# Reading an Interface Edit by Edit: an Antibody Fv on a Bacterial Carrier Domain

The surface covered by this binder runs along helices and the loops beside them. It mixes three characters: a small nonpolar patch, a lone arginine among threonines, and a broad stretch rich in aspartate and glutamate. The target is a carrier domain-containing protein from Corynebacterium yudongzhengii; carrier domains hold intermediates and shuttle them between enzymes.

The binder is an antibody Fv, with heavy chain HC and light chain LC. Every structure and ranking here is the output of a prediction model, and no experiment has tested any of them.

Target sequence: MGASSNPFGVIRLAYAYFRSMGGCGMDEFMDELKTHIADLVDVAPEDIDEEEELIDQGLNSLRLVEVVTWLRTQGHDVDFTDLAEDTSLVAWHEILAD

Starting design, the first baseline: VH: EVQLQQSGAELVKPGASVKLSCTASGFTSTNYNMHWVKQRPEQGLEWIGRIKLKNGETKYDPKFQGKATITADTSSNTAYLQLSSLTSEDTAVYYCARQYHNGYWGQGTTLTVSS VL: DIVLTQSQKFMSTSVGDRVSVTCKASQNVLFALAWYQQKPGQSPKALIYSTSNRQSGVPDRFTGSGSGTDFTLTISNVQSEDLAEYFCQQDLLYPWTFGGGTKLEIK

Residues are numbered sequentially along each chain, not by an antibody scheme. Y100R means that tyrosine 100 becomes arginine. Binder residues carry HC or LC; the others belong to the target. Each variant is compared with the baseline, which changes only when a variant replaces it.

## 1. HC R50H, HC Y100R and LC L92V

In the baseline, HC R50 in CDR-H2 forms salt bridges with target D79 and D82. HC Y100 in CDR-H3 hydrogen-bonds to R72 and lies against R72 and D77. LC L92 in CDR-L3 only grazes V65. What happens when all three edits arrive together?

Result: the variant ranks far worse, and the baseline stays. The model gives no reliable placement, so there are no new contacts to read. One plausible problem is that R100 brings a positive charge towards the target's own arginine, but the three edits can't be separated.

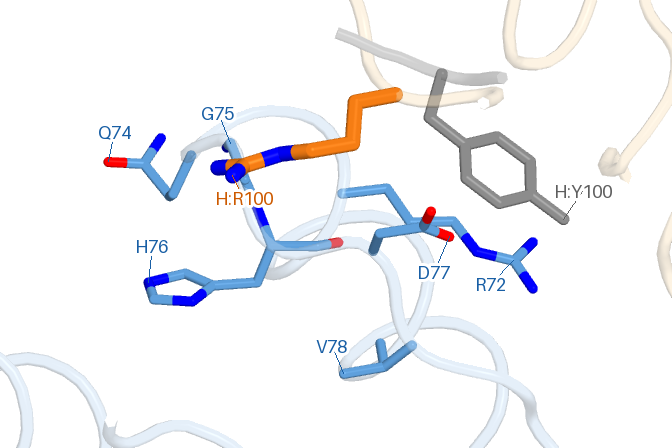
Close-up of HC Y100R laid onto the earlier design's pose, with the old side chain in gray, the new one in orange and target residues, including R72 and D77, in blue. Throughout, dashed lines are the polar contacts of just the one model drawn; the text follows the consensus of the predictions, so the two can differ.

## 2. HC K52R, LC A32L and LC N53Y

HC K52 in CDR-H2 makes a salt bridge with D82. LC A32 in CDR-L1 has no lasting contact with the target, and LC N53 in CDR-L2 only skims T69 and T73. Does a different positive side chain, joined by two larger light-chain residues, help?

Result: the variant ranks far better and becomes the baseline, carrying all three edits forward. R52 keeps the D82 salt bridge, and its side chain adds a hydrogen bond to the backbone of D77. L32 reaches V65 and F80, while Y53 settles against T69 and T73. The added contact on both chains probably contributes, though no single edit can take the credit.

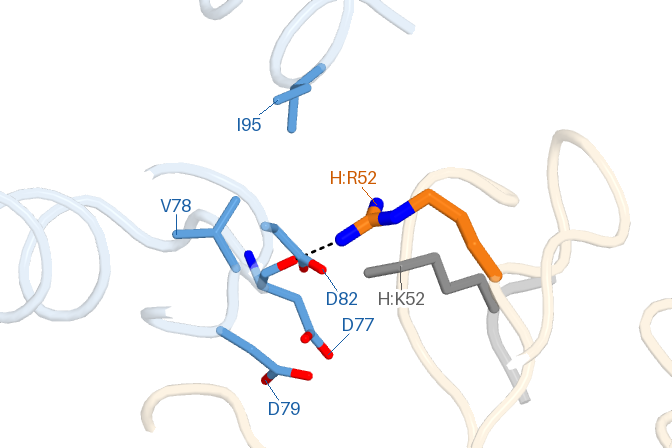
Close-up of HC K52R with target residues D77, V78, D79, D82 and I95.

## 3. LC S50P, LC D91S and LC Y94H

These edits all fall on the light chain. S50 in CDR-L2 touches T69 and hydrogen-bonds to it. D91 in CDR-L3 forms a salt bridge with R72. Y94, also in CDR-L3, hydrogen-bonds to D79 and rests against D79 and T81. Can the site do without these side chains?

Result: it ranks far worse, so the baseline is unchanged. P50 loses its target contact, S91 merely brushes F80 and T81, and H94 keeps T81 but not D79. Uncharged serine cannot replace the salt bridge to R72, which may be part of the cost; the edits are not isolated.

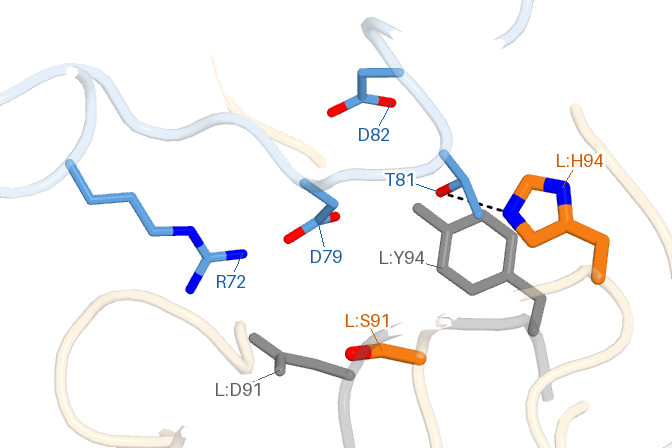
Close-up of LC Y94H and LC D91S with target residues R72, D79, T81 and D82.

## 4. LC S50E

The same CDR-L2 serine, still bonded to T69 in the baseline, now changes alone. Glutamate is longer and negatively charged, and R72 is nearby. Would a new charge pair pay off?

Result: this variant is expected to be a much weaker binder, and the baseline stands. Yet E50 is modelled with both a hydrogen bond to T69 and a salt bridge to R72. Elsewhere, LC F31 loses its contacts with E66 and T69. The contacts don't adequately explain so large a drop; an attractive new salt bridge is no guarantee of a better design.

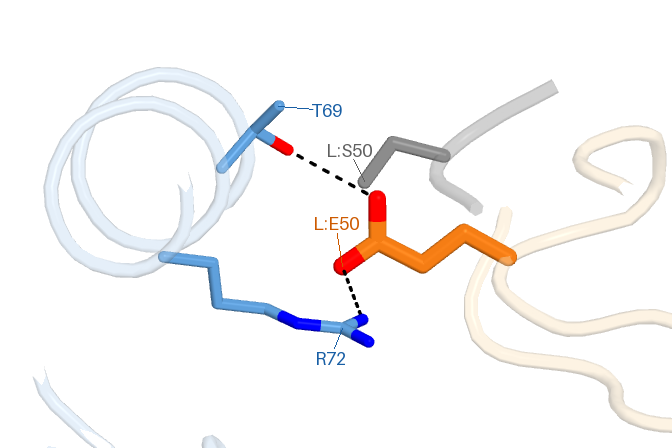
Close-up of LC S50E with target residues T69 and R72.

## 5. LC Y49F

LC Y49 is a framework residue beside CDR-L2, and it lies against T73. The edit removes only its hydroxyl group. Does that group matter?

Result: the ranking hardly moves, and the baseline is kept. F49 touches both R72 and T73. The aromatic ring, which both residues share, probably does most of the work here.

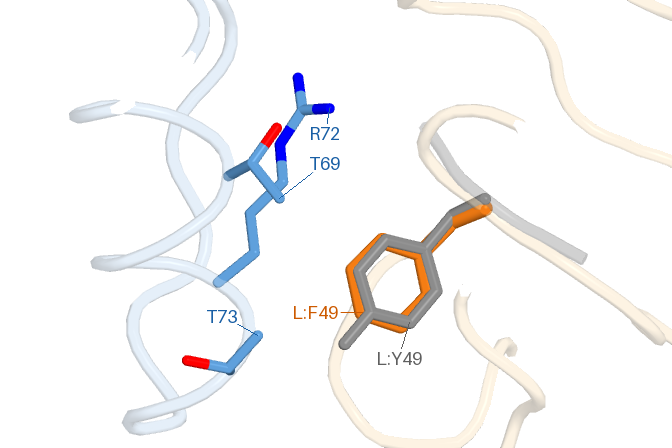
Close-up of LC Y49F with target residues T69, R72 and T73.

## 6. LC L30Y

LC L30 in CDR-L1 sits over S61 and V65, at the nonpolar end of the site. Is a larger, aromatic side chain a better fit?

Result: the variant ranks better, and Y30 joins the baseline. It still covers S61 and V65 and now reaches L62 too. Nearby, LC S50 switches its hydrogen bond from T69 to R72, and HC H101 gains contact with G75. A likely reason for the improvement is the broader nonpolar contact offered by the ring.

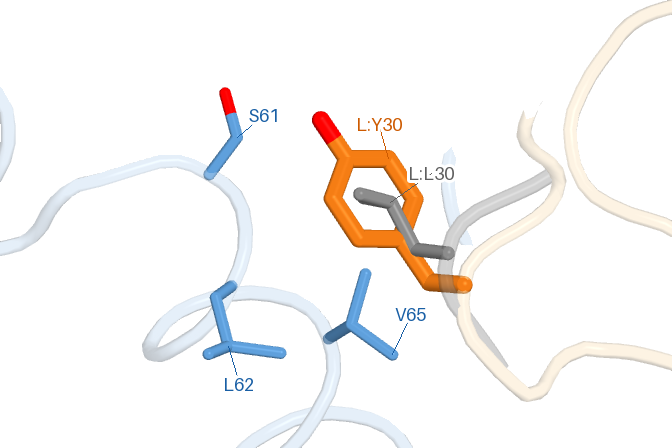
Close-up of LC L30Y with target residues S61, L62 and V65.

## 7. HC N33H

HC N33 in CDR-H1 hydrogen-bonds to D79 and D82, in the acidic stretch. Can histidine, also polar but bulkier, take over?

Result: there is no meaningful change in rank, and N33 remains in the baseline. H33 keeps the bond to D79, loses the one to D82, and meets D77 through a backbone hydrogen bond and side-chain contact. HC R98, meanwhile, loses its salt bridge with D77. These gains and losses may roughly cancel.

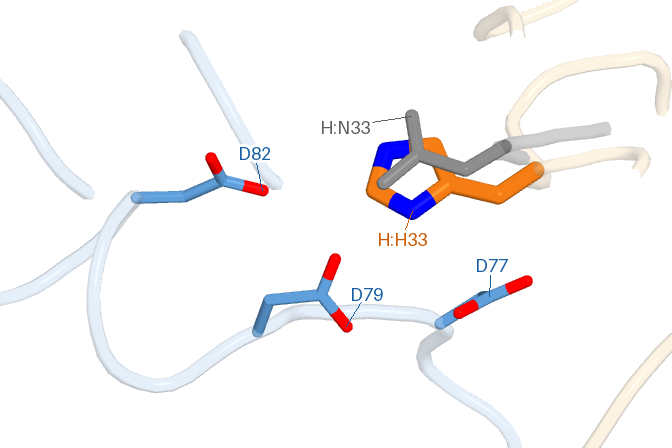
Close-up of HC N33H with target residues D77, D79 and D82.

## 8. HC H101Q

HC H101 in CDR-H3 rests on G75, a spot with no side chain to grip. Could glutamine find something more to hold?

Result: the variant ranks about level with the baseline, which stays. Q101 keeps G75, and its side chain hydrogen-bonds to the backbone of T73. Against that, HC R98 loses its salt bridge with D77 and LC Y94 loses contact with D79, so a local gain may be offset nearby.

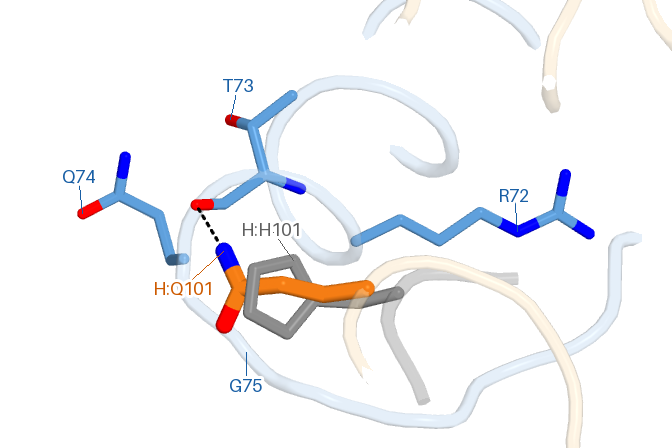
Close-up of HC H101Q with target residues R72, T73, Q74 and G75.

## 9. LC W96H

LC W96 in CDR-L3 lies against D79. Histidine is smaller and more polar. Does the exchange sacrifice useful contact?

Result: the variant ranks better, and H96 enters the baseline. The contact list gives little explanation, since H96 touches D79 just as W96 did. A ring that can carry positive charge may suit an aspartate, but that is a tentative inference.

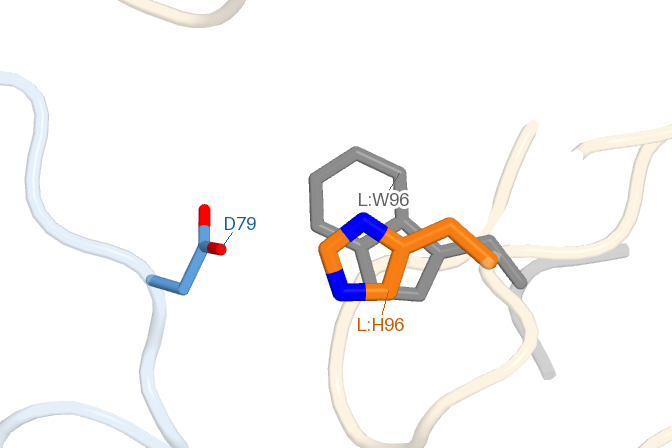
Close-up of LC W96H with target residue D79.

## 10. HC Y100L

HC Y100 is now at the center of a wide set of contacts: hydrogen bonds to R72 and D79, and close contact with R72, D77, V78 and D79. Leucine is nonpolar and has no ring. How much of this can it preserve?

Result: it ranks far worse, leaving the baseline as it was. L100 makes no lasting contact with the target, and HC R50 also loses its salt bridge with D79. Leucine's side chain cannot form the hydrogen bonds that tyrosine makes, a likely part of the loss.

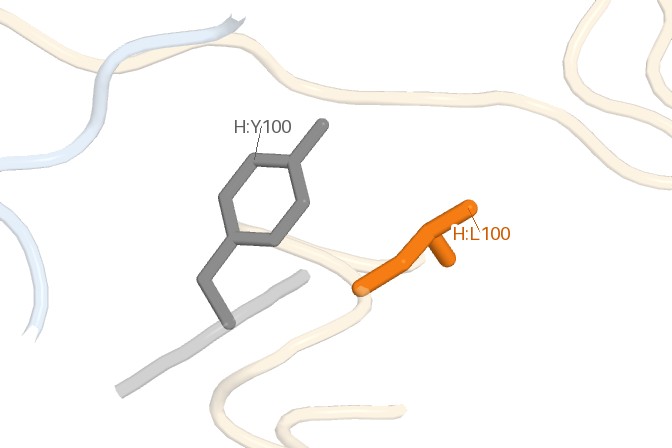
Close-up of HC Y100L with the old binder laid onto the new pose and no target residue near enough to be drawn.

## 11. HC R52I, HC N102L and LC Y94V

Three polar or charged contacts are edited at once. HC R52 holds D82 by a salt bridge. HC N102 in CDR-H3 meets D77 through side-chain and backbone hydrogen bonds as well as direct contact. LC Y94 hydrogen-bonds to D79 and touches D79 and T81. Will nonpolar replacements serve?

Result: the variant is expected to be a weaker binder, and the baseline holds. I52 scarcely meets D82, L102 has no lasting contact, and V94 just grazes T81. Nonpolar side chains cannot pair with aspartates, which fits the drop, but the edits' separate effects are unknown.

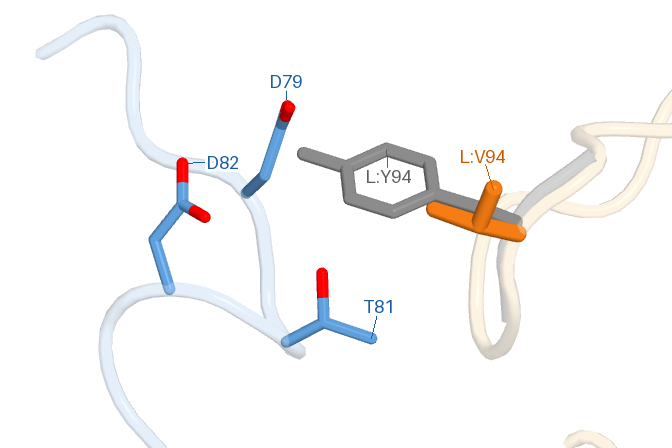
Close-up of LC Y94V with target residues D79, T81 and D82.

## 12. HC S29Y, HC K54H and HC H101Y

HC S29 in CDR-H1 hydrogen-bonds to D98. The side chain of HC K54 in CDR-H2 hydrogen-bonds to the backbone of E94 and A97. HC H101 touches G75 and makes a backbone hydrogen bond to D77. Do two tyrosines and a histidine improve this edge?

Result: the rank is essentially unchanged, and none of the edits is adopted. Y29 reaches H76, D98 and the backbone of L96; Y101 spreads over R72, T73 and G75 while keeping its bond to D77. H54, however, gives up both backbone partners and only touches D98. The new contacts may be balanced by that loss.

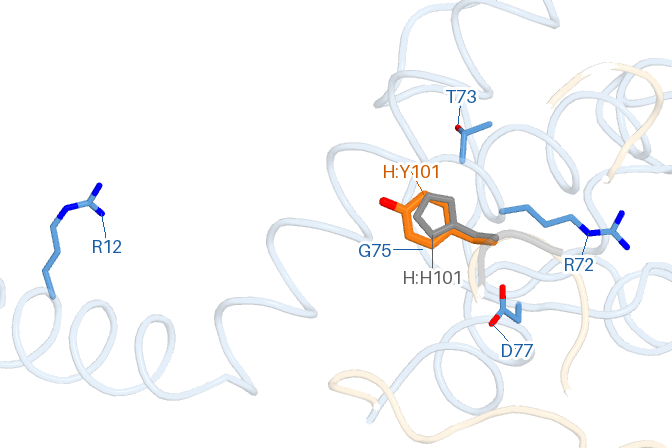
Close-up of HC H101Y with target residues R12, R72, T73, G75 and D77.

## 13. LC F31H

LC F31 in CDR-L1 lies against V65 and E66, where nonpolar and acidic surfaces meet. Would a polar ring exploit the border better?

Result: the two designs rank about equally, and F31 stays. H31 keeps both contacts and adds T69, including a hydrogen bond. The polar gain may be offset by a less nonpolar ring against V65.

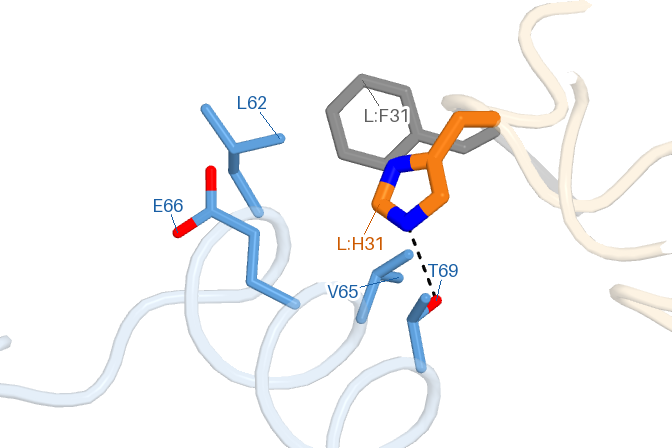
Close-up of LC F31H with target residues L62, V65, E66 and T69.

## 14. LC L32R

LC L32, in CDR-L1, rests against V65 and F80. Arginine is longer and positively charged. Can it be accommodated here?

Result: the variant ranks far worse, and L32 is retained. No trustworthy placement emerges, so its contacts can't be compared. Placing a charge against two nonpolar residues is a likely penalty.

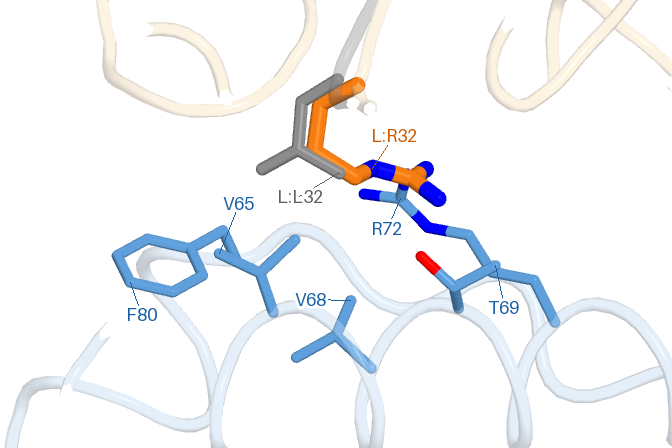
Close-up of LC L32R laid onto the earlier design's pose, with target residues V65, V68, T69, R72 and F80.

## 15. HC Y100K

HC Y100 still has its contacts with R72, D77, V78 and D79. Lysine offers length and a positive charge near the aspartates. Is that enough?

Result: it ranks worse, though not by the largest margin, and the baseline remains. K100 touches only D77, and HC R50 again loses its salt bridge with D79. Lysine has no aromatic ring to cover the surface tyrosine spans, a probable reason for the loss.

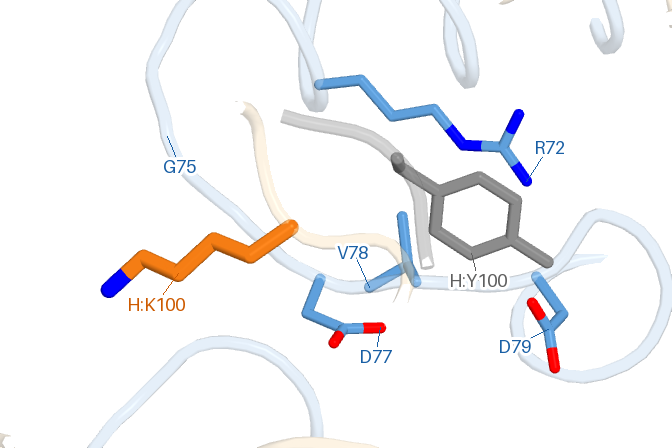
Close-up of HC Y100K with target residues R72, G75, D77, V78 and D79.

## The design that remains

The best design overall is the baseline left after the last variant. It differs from the start by HC K52R and LC L30Y, A32L, N53Y and W96H, and it ranks far better than the start.

Final design: VH: EVQLQQSGAELVKPGASVKLSCTASGFTSTNYNMHWVKQRPEQGLEWIGRIRLKNGETKYDPKFQGKATITADTSSNTAYLQLSSLTSEDTAVYYCARQYHNGYWGQGTTLTVSS VL: DIVLTQSQKFMSTSVGDRVSVTCKASQNVYFLLAWYQQKPGQSPKALIYSTSYRQSGVPDRFTGSGSGTDFTLTISNVQSEDLAEYFCQQDLLYPHTFGGGTKLEIK

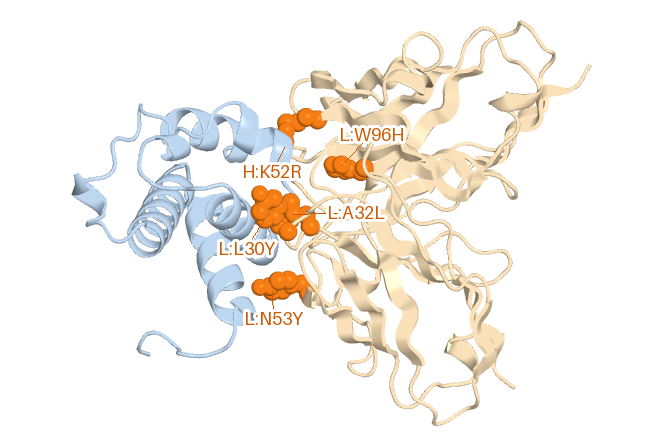
The whole final complex, with the target in pale blue, the binder in pale orange and the side chains that differ from the start as orange spheres.

## What this target wants from a binder

The predictions favor matching each part of the surface with its own chemistry. At the center, HC 100 calls for tyrosine, which bridges R72 and the aspartates. Leucine and lysine each do worse there alone, and arginine does worse in company.

Facing D79 and D82, the model favors positive side chains at HC 50 and HC 52, though the evidence comes from grouped edits. HC N102 and LC Y94 also look worth keeping for their polar contacts, with the same doubt.

The nonpolar patch favors an aromatic residue at LC 30 and a nonpolar one at LC 32, where arginine is strongly disfavored. Near R72 and T69, LC D91 supplies a useful opposite charge, while LC 50 is best left as serine: glutamate fails alone despite its modelled salt bridge. Tyrosine at LC 53 and histidine at LC 96 belong to the best design, but the first was never isolated and the second is poorly explained.

Other positions look forgiving. HC 33, HC 101, LC 31 and LC 49 each accept the single edit tried with little change. The predictions advise against giving up the central tyrosine, putting charge on the nonpolar patch, or trusting a new contact without asking what the rest of the interface loses.